# Mutating a minibinder against DNA polymerase III subunit chi

The target is DNA polymerase III subunit chi from Gammaproteobacteria.

Target sequence: MTRVDFYVVAAHGRGNRHVLACRVADKARRTGHRVVIHTPSPEEARHMDRLLWTFQDQSFVPHGLLGEADPACNPILIGDASQAIEEHDVLINLAMEVPTFFSRFQRLAECVDNEQAVREASRQRYRFYRDRGYPLEMHEIA

Starting binder: MTMKEAKELIDKHGLHQDLVKAMAEIKDEKKVAAALYKILRDAGISAEDSDQMTPLLVEQWRPQQ

Here is the predicted structure of the unmutated complex.
Amino acid sequence: MTRVDFYVVAAHGRGNRHVLACRVADKARRTGHRVVIHTPSPEEARHMDRLLWTFQDQSFVPHGLLGEADPACNPILIGDASQAIEEHDVLINLAMEVPTFFSRFQRLAECVDNEQAVREASRQRYRFYRDRGYPLEMHEIA
Amino acid sequence: MTMKEAKELIDKHGLHQDLVKAMAEIKDEKKVAAALYKILRDAGISAEDSDQMTPLLVEQWRPQQ
Repeated sequence: MTRVDFYVVAAHGRGNRHVLACRVADKARRTGHRVVIHTPSPEEARHMDRLLWTFQDQSFVPHGLLGEADPACNPILIGDASQAIEEHDVLINLAMEVPTFFSRFQRLAECVDNEQAVREASRQRYRFYRDRGYPLEMHEIA
Repeated sequence: MTMKEAKELIDKHGLHQDLVKAMAEIKDEKKVAAALYKILRDAGISAEDSDQMTPLLVEQWRPQQ
């Protein structure tokens, strides 16, 4: 049964959910996991692709776009994760809706910052997972 | 040379996926260093810069093993 982890910026925190997703993806990769970052559009996928390159000056984080990069060589893939045929370890959700395919993955990470629309949508997704009995944990980020 | 400067050259020359592939496929440190150096040189990066970049990339490769 998919484990669901919410990573939520503290109420007065200034964190950005896209940078948070980069940190979660890199930590999962370092601990031996394969990661798919689900984005709601090709434009957001390209933004995340660039951000993973630049968010830490001192690191080389192997990653690429779903459907372009070789999955065998890239432990982090970015795009429409409904198209991830063989990647079912860690899913990171950046869309506003529940990713309907999430149960194919061992873990789902929800990244939430303090933008009002993001927080409102995240409460709906939290209730969805809770009401269906998925293992669910919340992690506050300073 | 810093890793940030190395990454700027990698980006300028469009080498990210070539380097990722070499790092994923090669399990021997001497062989990966030679392959990384060759990728950099074949792209037109100077011998001096390639000599500085190679050990930085090997350091990134080593924890992945």

Every structure and outcome here comes from computer prediction, with nothing measured in the lab.

## Val20Gln

The Val20Gln mutant scores below the starting design, which remains the incumbent. In binder helix 2, valine packs against the target's loop residues Phe60, Pro62 and Cys73. Glutamine still reaches Phe60 and Pro62 but trades the Cys73 packing for a hydrogen bond to that residue's backbone. The bond probably does not repay the cost of placing a polar amide in a greasy patch.

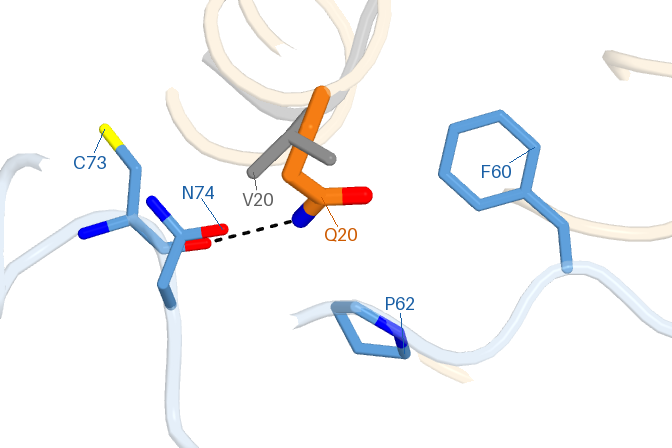
Val20Gln, with the old side chain in gray, the new one in orange, and target residues Phe60, Pro62, Cys73 and Asn74 in blue. Each close-up shows one of several predicted models, with close polar atoms joined by dashes; the text goes by what most predictions agree on, which may be fewer bonds.

## Met3Gln

Met3Gln scores far below the incumbent. The methionine, in helix 1, lies against the target's Gln58 and Phe60, while glutamine keeps only Gln58. Next door, binder Lys4 loses its backbone-to-backbone hydrogen bond with target Asp57. The two side chains are similar in length, so methionine's nonpolar character is probably what matters.

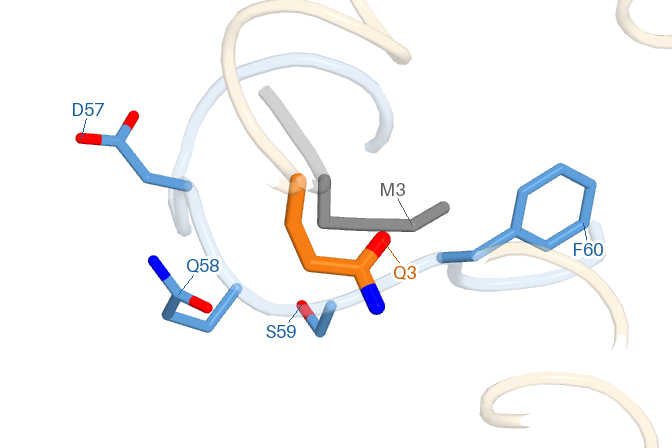
Met3Gln beside target residues Asp57, Gln58, Ser59 and Phe60.

## Asp11Asn

Asp11Asn scores above the incumbent and takes its place. The helix 1 aspartate forms a salt bridge with target Arg50, whereas the neutral asparagine has no lasting contact. Meanwhile, binder Lys7 gains a hydrogen bond to the backbone of target Asp57, and binder Leu19 leaves target Phe60. These shifts do not clearly explain the gain, but the salt bridge appears dispensable.

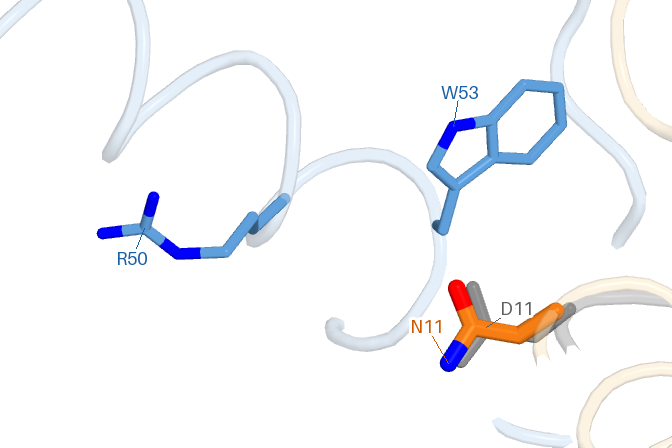
Asp11Asn near the target's Arg50 and Trp53.

## His16Phe and Val20Ile

Together, His16Phe and Val20Ile score above the incumbent, and both are carried forward. Histidine packs on target Trp53, and phenylalanine extends that contact to Phe60. Isoleucine keeps valine's hold on the target's Phe60, Pro62 and Cys73 while adding Trp53.

Both helix 2 residues now touch both aromatic rings. This fuller hydrophobic packing plausibly outweighs what binder Gln60 loses: its contact with target Ser59 and its hydrogen bond to the Phe60 backbone. Neither mutation can be credited alone.

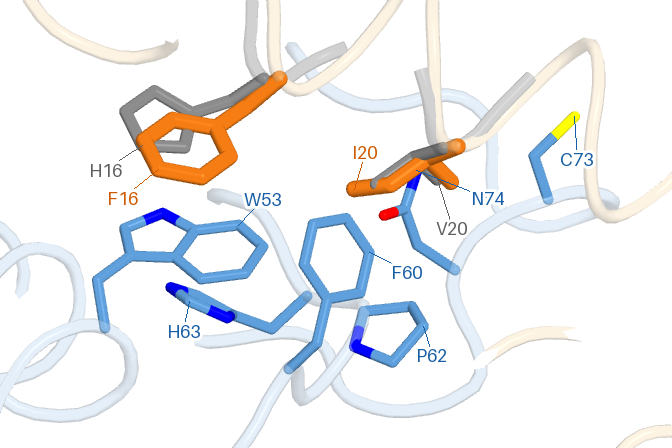
His16Phe and Val20Ile among target residues Trp53, Phe60, Pro62, His63, Cys73 and Asn74.

## Lys21Phe

Lys21Phe scores about level with the incumbent and is not kept. Either side chain at this helix 2 position rests against target Cys73. The ring finds no further partner, which suggests that extra hydrophobic bulk has little to offer here.

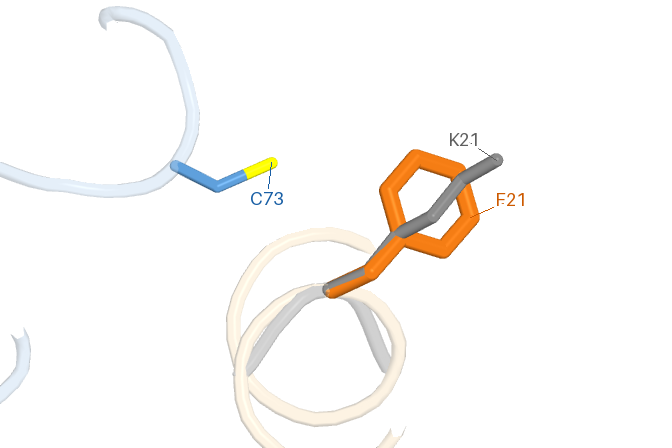
Lys21Phe next to target Cys73.

## Lys4Ile and Met23Thr

The mutant carrying Lys4Ile and Met23Thr scores far below the incumbent, and its position on the target cannot be predicted reliably. In the incumbent, Lys4 packs against and bonds with target Asp57, while Met23 in helix 2 touches target Phe60. Isoleucine removes a positive charge beside an acid, and threonine is shorter and more polar than methionine. Either could be responsible.

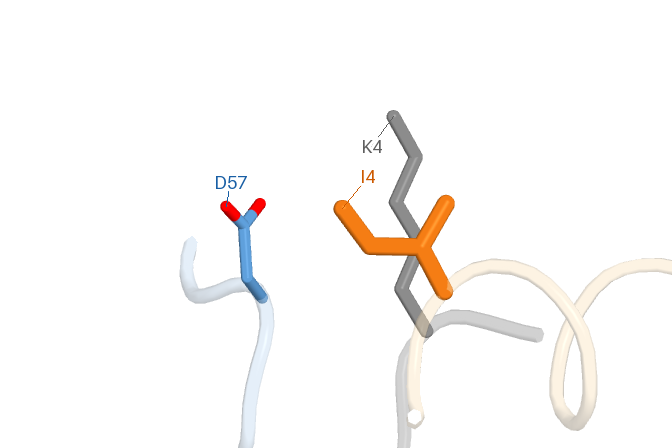
Lys4Ile, one of the pair, beside target Asp57.

## Lys7Ile

With Lys7Ile, the design scores far below the incumbent. This helix 1 lysine hydrogen-bonds to the backbone of the target's Trp53, Gln56, Asp57 and Ser59, and packs on Trp53 and Ser59. Isoleucine touches Trp53 and Phe60 but has no amino group to offer backbone oxygens. Binder Lys4 also lets go of Asp57. Lysine seems to pin the target loop in a way that nonpolar packing cannot replace.

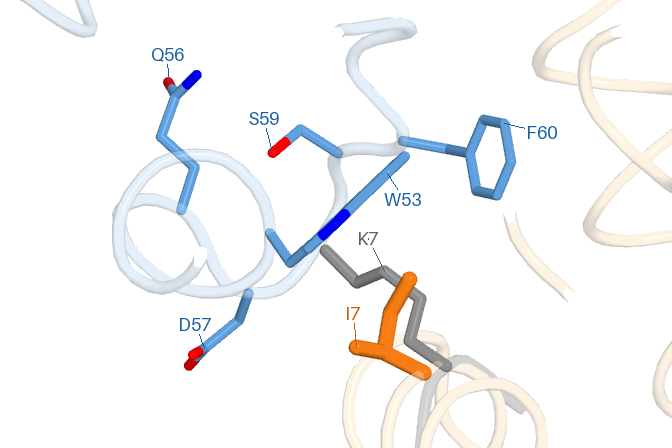
Lys7Ile with the target's Trp53, Gln56, Asp57, Ser59 and Phe60.

## Phe16Leu and Lys21Glu

Combining Phe16Leu with Lys21Glu gives a mutant that scores far below the incumbent. Leucine still touches target Trp53 and Phe60, and glutamate still touches Cys73. The losses show up elsewhere: binder Lys4 and Lys7 drop their hydrogen bonds to target Asp57, and binder Ile20 comes off Trp53. The missing ring or the reversed charge may shift how the binder sits, but the pair does not reveal which.

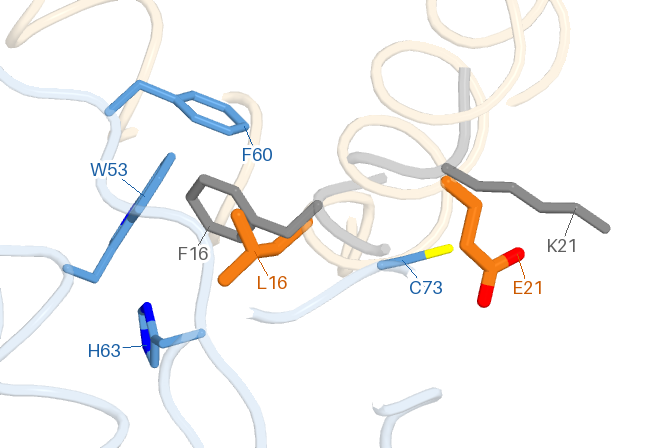
Phe16Leu and Lys21Glu near target residues Trp53, Phe60, His63 and Cys73.

## Lys21Val and Gln64Ile

Lys21Val with Gln64Ile scores about the same as the incumbent, which stays. Valine preserves the contact with target Cys73. At the end of helix 4, Gln64 only grazes target Pro62, and isoleucine has no consistent partner. Binder Gln60 also loses its hydrogen bond to the backbone of target Gln58. Both mutated positions look peripheral.

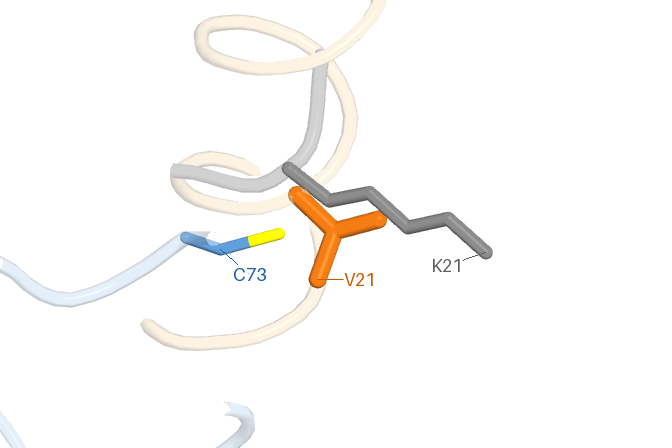
Lys21Val, one of the pair, against target Cys73.

## Phe16Gln

On its own, Phe16Gln scores far below the incumbent. Glutamine stays on target Trp53 but loses Phe60, and binder Gln60 regains its hydrogen bond to the Phe60 backbone without rescuing the result. A flexible, polar side chain is probably a poor substitute for a flat ring between two aromatics.

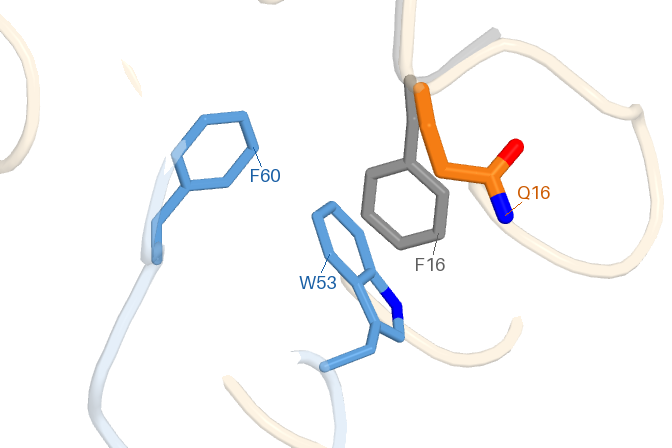
Phe16Gln with the target's Trp53 and Phe60.

## Lys7Glu and Ile20Val

The Lys7Glu and Ile20Val mutant scores far below the incumbent, with no dependable model of the complex. Glutamate brings a negative charge to the target backbone oxygens that lysine bonds with, and valine trims the side chain lying on target Trp53, Phe60, Pro62 and Cys73. Earlier designs accommodate Val20, so the charge reversal is the likelier cause, though it is not tested alone.

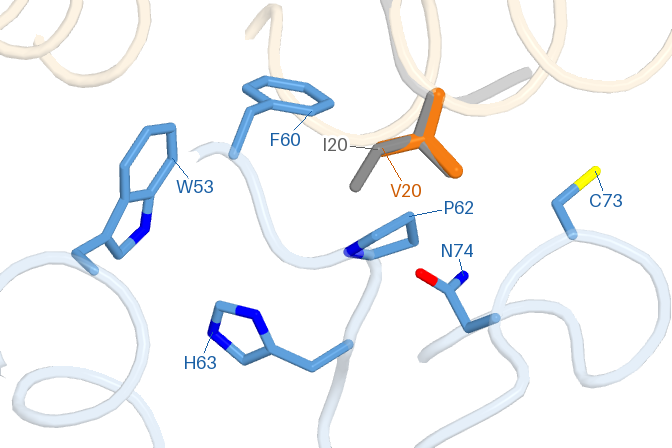
Ile20Val, one of the pair, among target residues Trp53, Phe60, Pro62, His63, Cys73 and Asn74.

## Leu57Val

Leu57Val scores far below the incumbent. From helix 4, leucine packs against target Phe60, which the shorter valine hardly reaches. Binder Ile10 and Phe16 pick up contacts with target Trp53 and His63 respectively, but Ile20 loses Trp53 and Lys4 loses its backbone bond to target Asp57. A gap beside Phe60 may be enough to unsettle the surrounding interface.

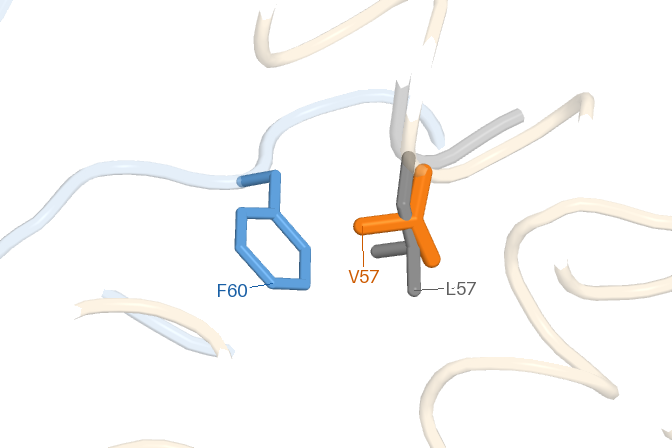
Leu57Val beside target Phe60.

## Gln17Tyr and Ala24Val

Gln17Tyr plus Ala24Val scores far below the incumbent and leaves the binder's placement uncertain. Both positions are in helix 2. Gln17 hydrogen-bonds to target Asn74 and the backbone of His63, an arrangement that a bulky tyrosine is unlikely to reproduce. Ala24 sits against target Cys73, where valine may lack room. Their effects cannot be separated.

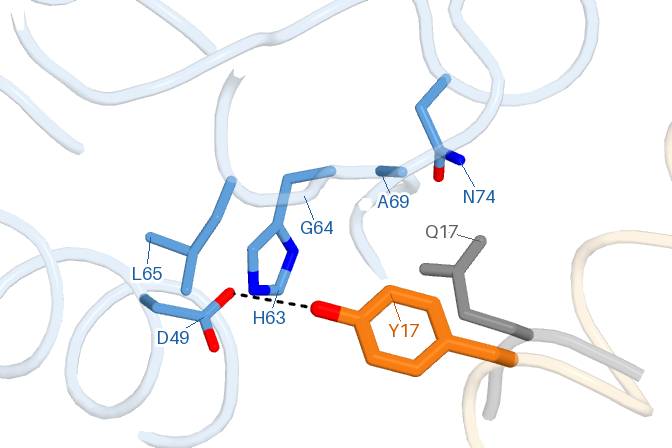
Gln17Tyr, one of the pair, near the target's Asp49, His63, Gly64, Leu65, Ala69 and Asn74.

## Phe16Ile and Gln64Asn

Paired with Gln64Asn, Phe16Ile scores far below the incumbent. Isoleucine holds target Trp53 but misses Phe60, and binder Lys4 loses its backbone bond to target Asp57. Position 64 merely swaps a glancing contact with target Pro62 for one with Arg29. That makes the loss of the ring the more plausible explanation.

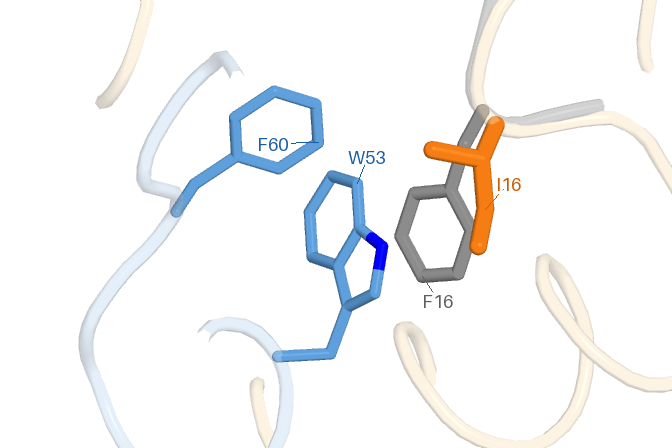
Phe16Ile, one of the pair, with target Trp53 and Phe60.

## Phe16Arg and Ile20Met

Phe16Arg and Ile20Met together score far below the incumbent. Arginine keeps target Trp53, forms a salt bridge with Asp49, and hydrogen-bonds to His63 and the Asp49 backbone, but it abandons Phe60. Methionine retains the target's Trp53, Phe60 and Pro62 while losing Cys73. Binder Leu57 also slips off Phe60, although Lys7 now touches it. The new polar contacts apparently cannot compensate for the disrupted hydrophobic cluster.

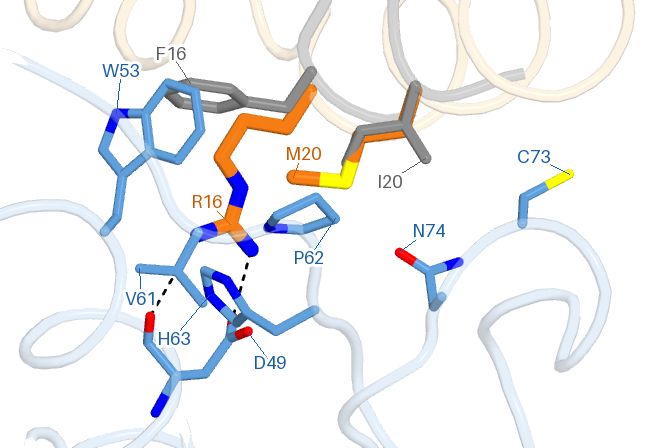
Phe16Arg and Ile20Met among target residues Asp49, Trp53, Val61, Pro62, His63, Cys73 and Asn74.

## Phe16Met

The single mutation Phe16Met scores far below the incumbent. Methionine touches target Trp53 without reaching Phe60, and binder Ile20 loses Trp53, even as Lys7 and Ile10 gain contacts with it. Since methionine is also nonpolar, this position seems to need the broad, rigid shape of a ring as well as hydrophobicity.

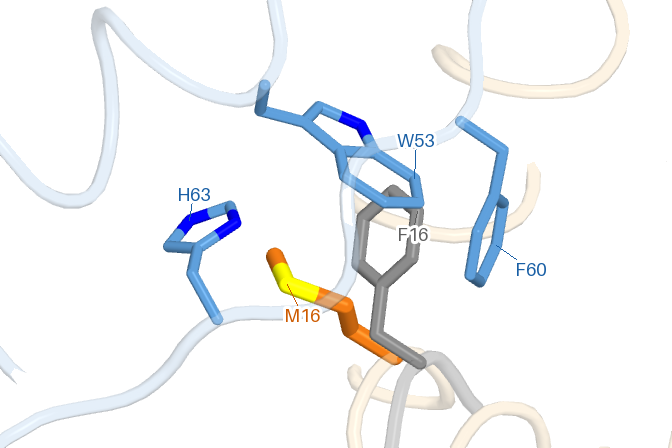
Phe16Met with the target's Trp53, Phe60 and His63.

## Pro55Gly

Pro55Gly scores above the incumbent and replaces it. Neither residue at this helix 4 position makes a persistent contact with the target. Binder Lys7 gains packing on target Phe60, while binder Gln60 gives up its hydrogen bond to the backbone of target Gln58. Removing a rigid proline might let the helices settle differently, but the contacts do not establish a cause.

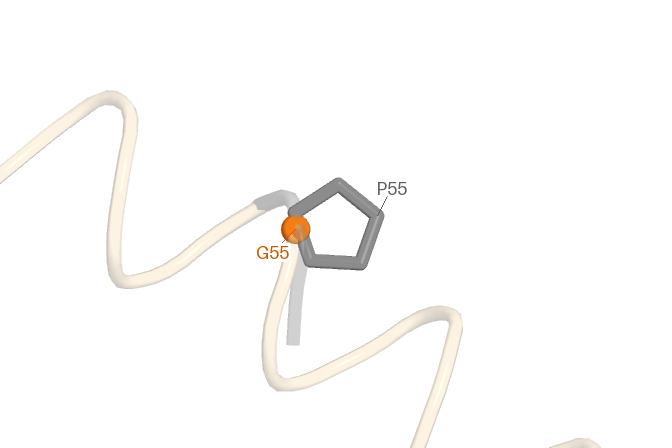
Pro55Gly, with no target residue close enough to be drawn.

## Met3Asp

Met3Asp scores far below the incumbent. Like glutamine before it, aspartate keeps target Gln58 and loses Phe60. Binder Lys4 detaches from target Asp57 and Lys7 leaves Phe60, and new hydrogen bonds from binder Gln60 to the target's Gln58 and Phe60 backbone do not make up for it. Lost nonpolar packing fits both mutations at position 3, and repulsion from Asp57 may add to the cost here.

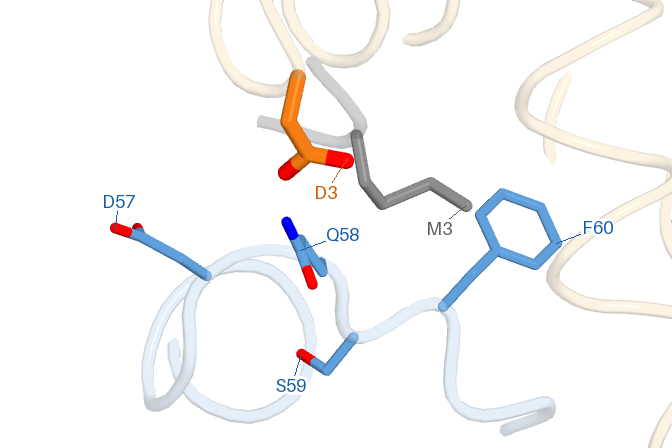
Met3Asp beside target residues Asp57, Gln58, Ser59 and Phe60.

## The resulting design

The best design overall carries Asp11Asn, His16Phe, Val20Ile and Pro55Gly. It scores far above the starting binder, and its interface is predicted with confidence.

Final binder: MTMKEAKELINKHGLFQDLIKAMAEIKDEKKVAAALYKILRDAGISAEDSDQMTGLLVEQWRPQQ

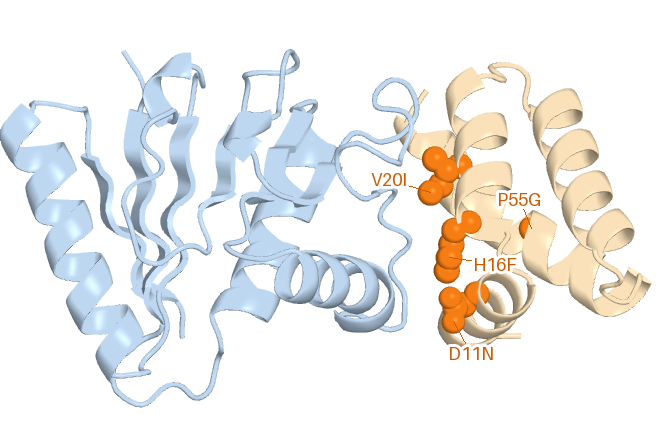
The whole final complex, with the target in pale blue, the binder in pale orange and the side chains that differ from the start as orange spheres.

## What this target wants from a binder

The predictions favor a close-fitting hydrophobic cluster around target Phe60 that extends to Trp53, Pro62 and Cys73. On the binder, that means phenylalanine at 16, a branched nonpolar residue such as isoleucine at 20, methionine at 3 and leucine at 57. Met23 also belongs to the cluster, though it is never tested alone.

Around this cluster, the models favor polar contacts with the target's backbone. Binder Lys7 bonds to Trp53, Gln56 and Ser59, and the Lys4 backbone pairs with Asp57. Binder Gln17, which bonds to target His63 and Asn74, and the small Ala24 are worth keeping on the more limited evidence of a double mutant. Away from the core, asparagine at 11 and glycine at 55 are preferred for unclear reasons, while positions 21 and 64 tolerate the nonpolar replacements tried.

The changes to avoid, by these predictions, are polar residues at 3 or 20, a shorter side chain at 57, and the loss of the lysine at 7 or the ring at 16. An added hydrogen bond or salt bridge is unlikely to help if it costs packing against target Phe60.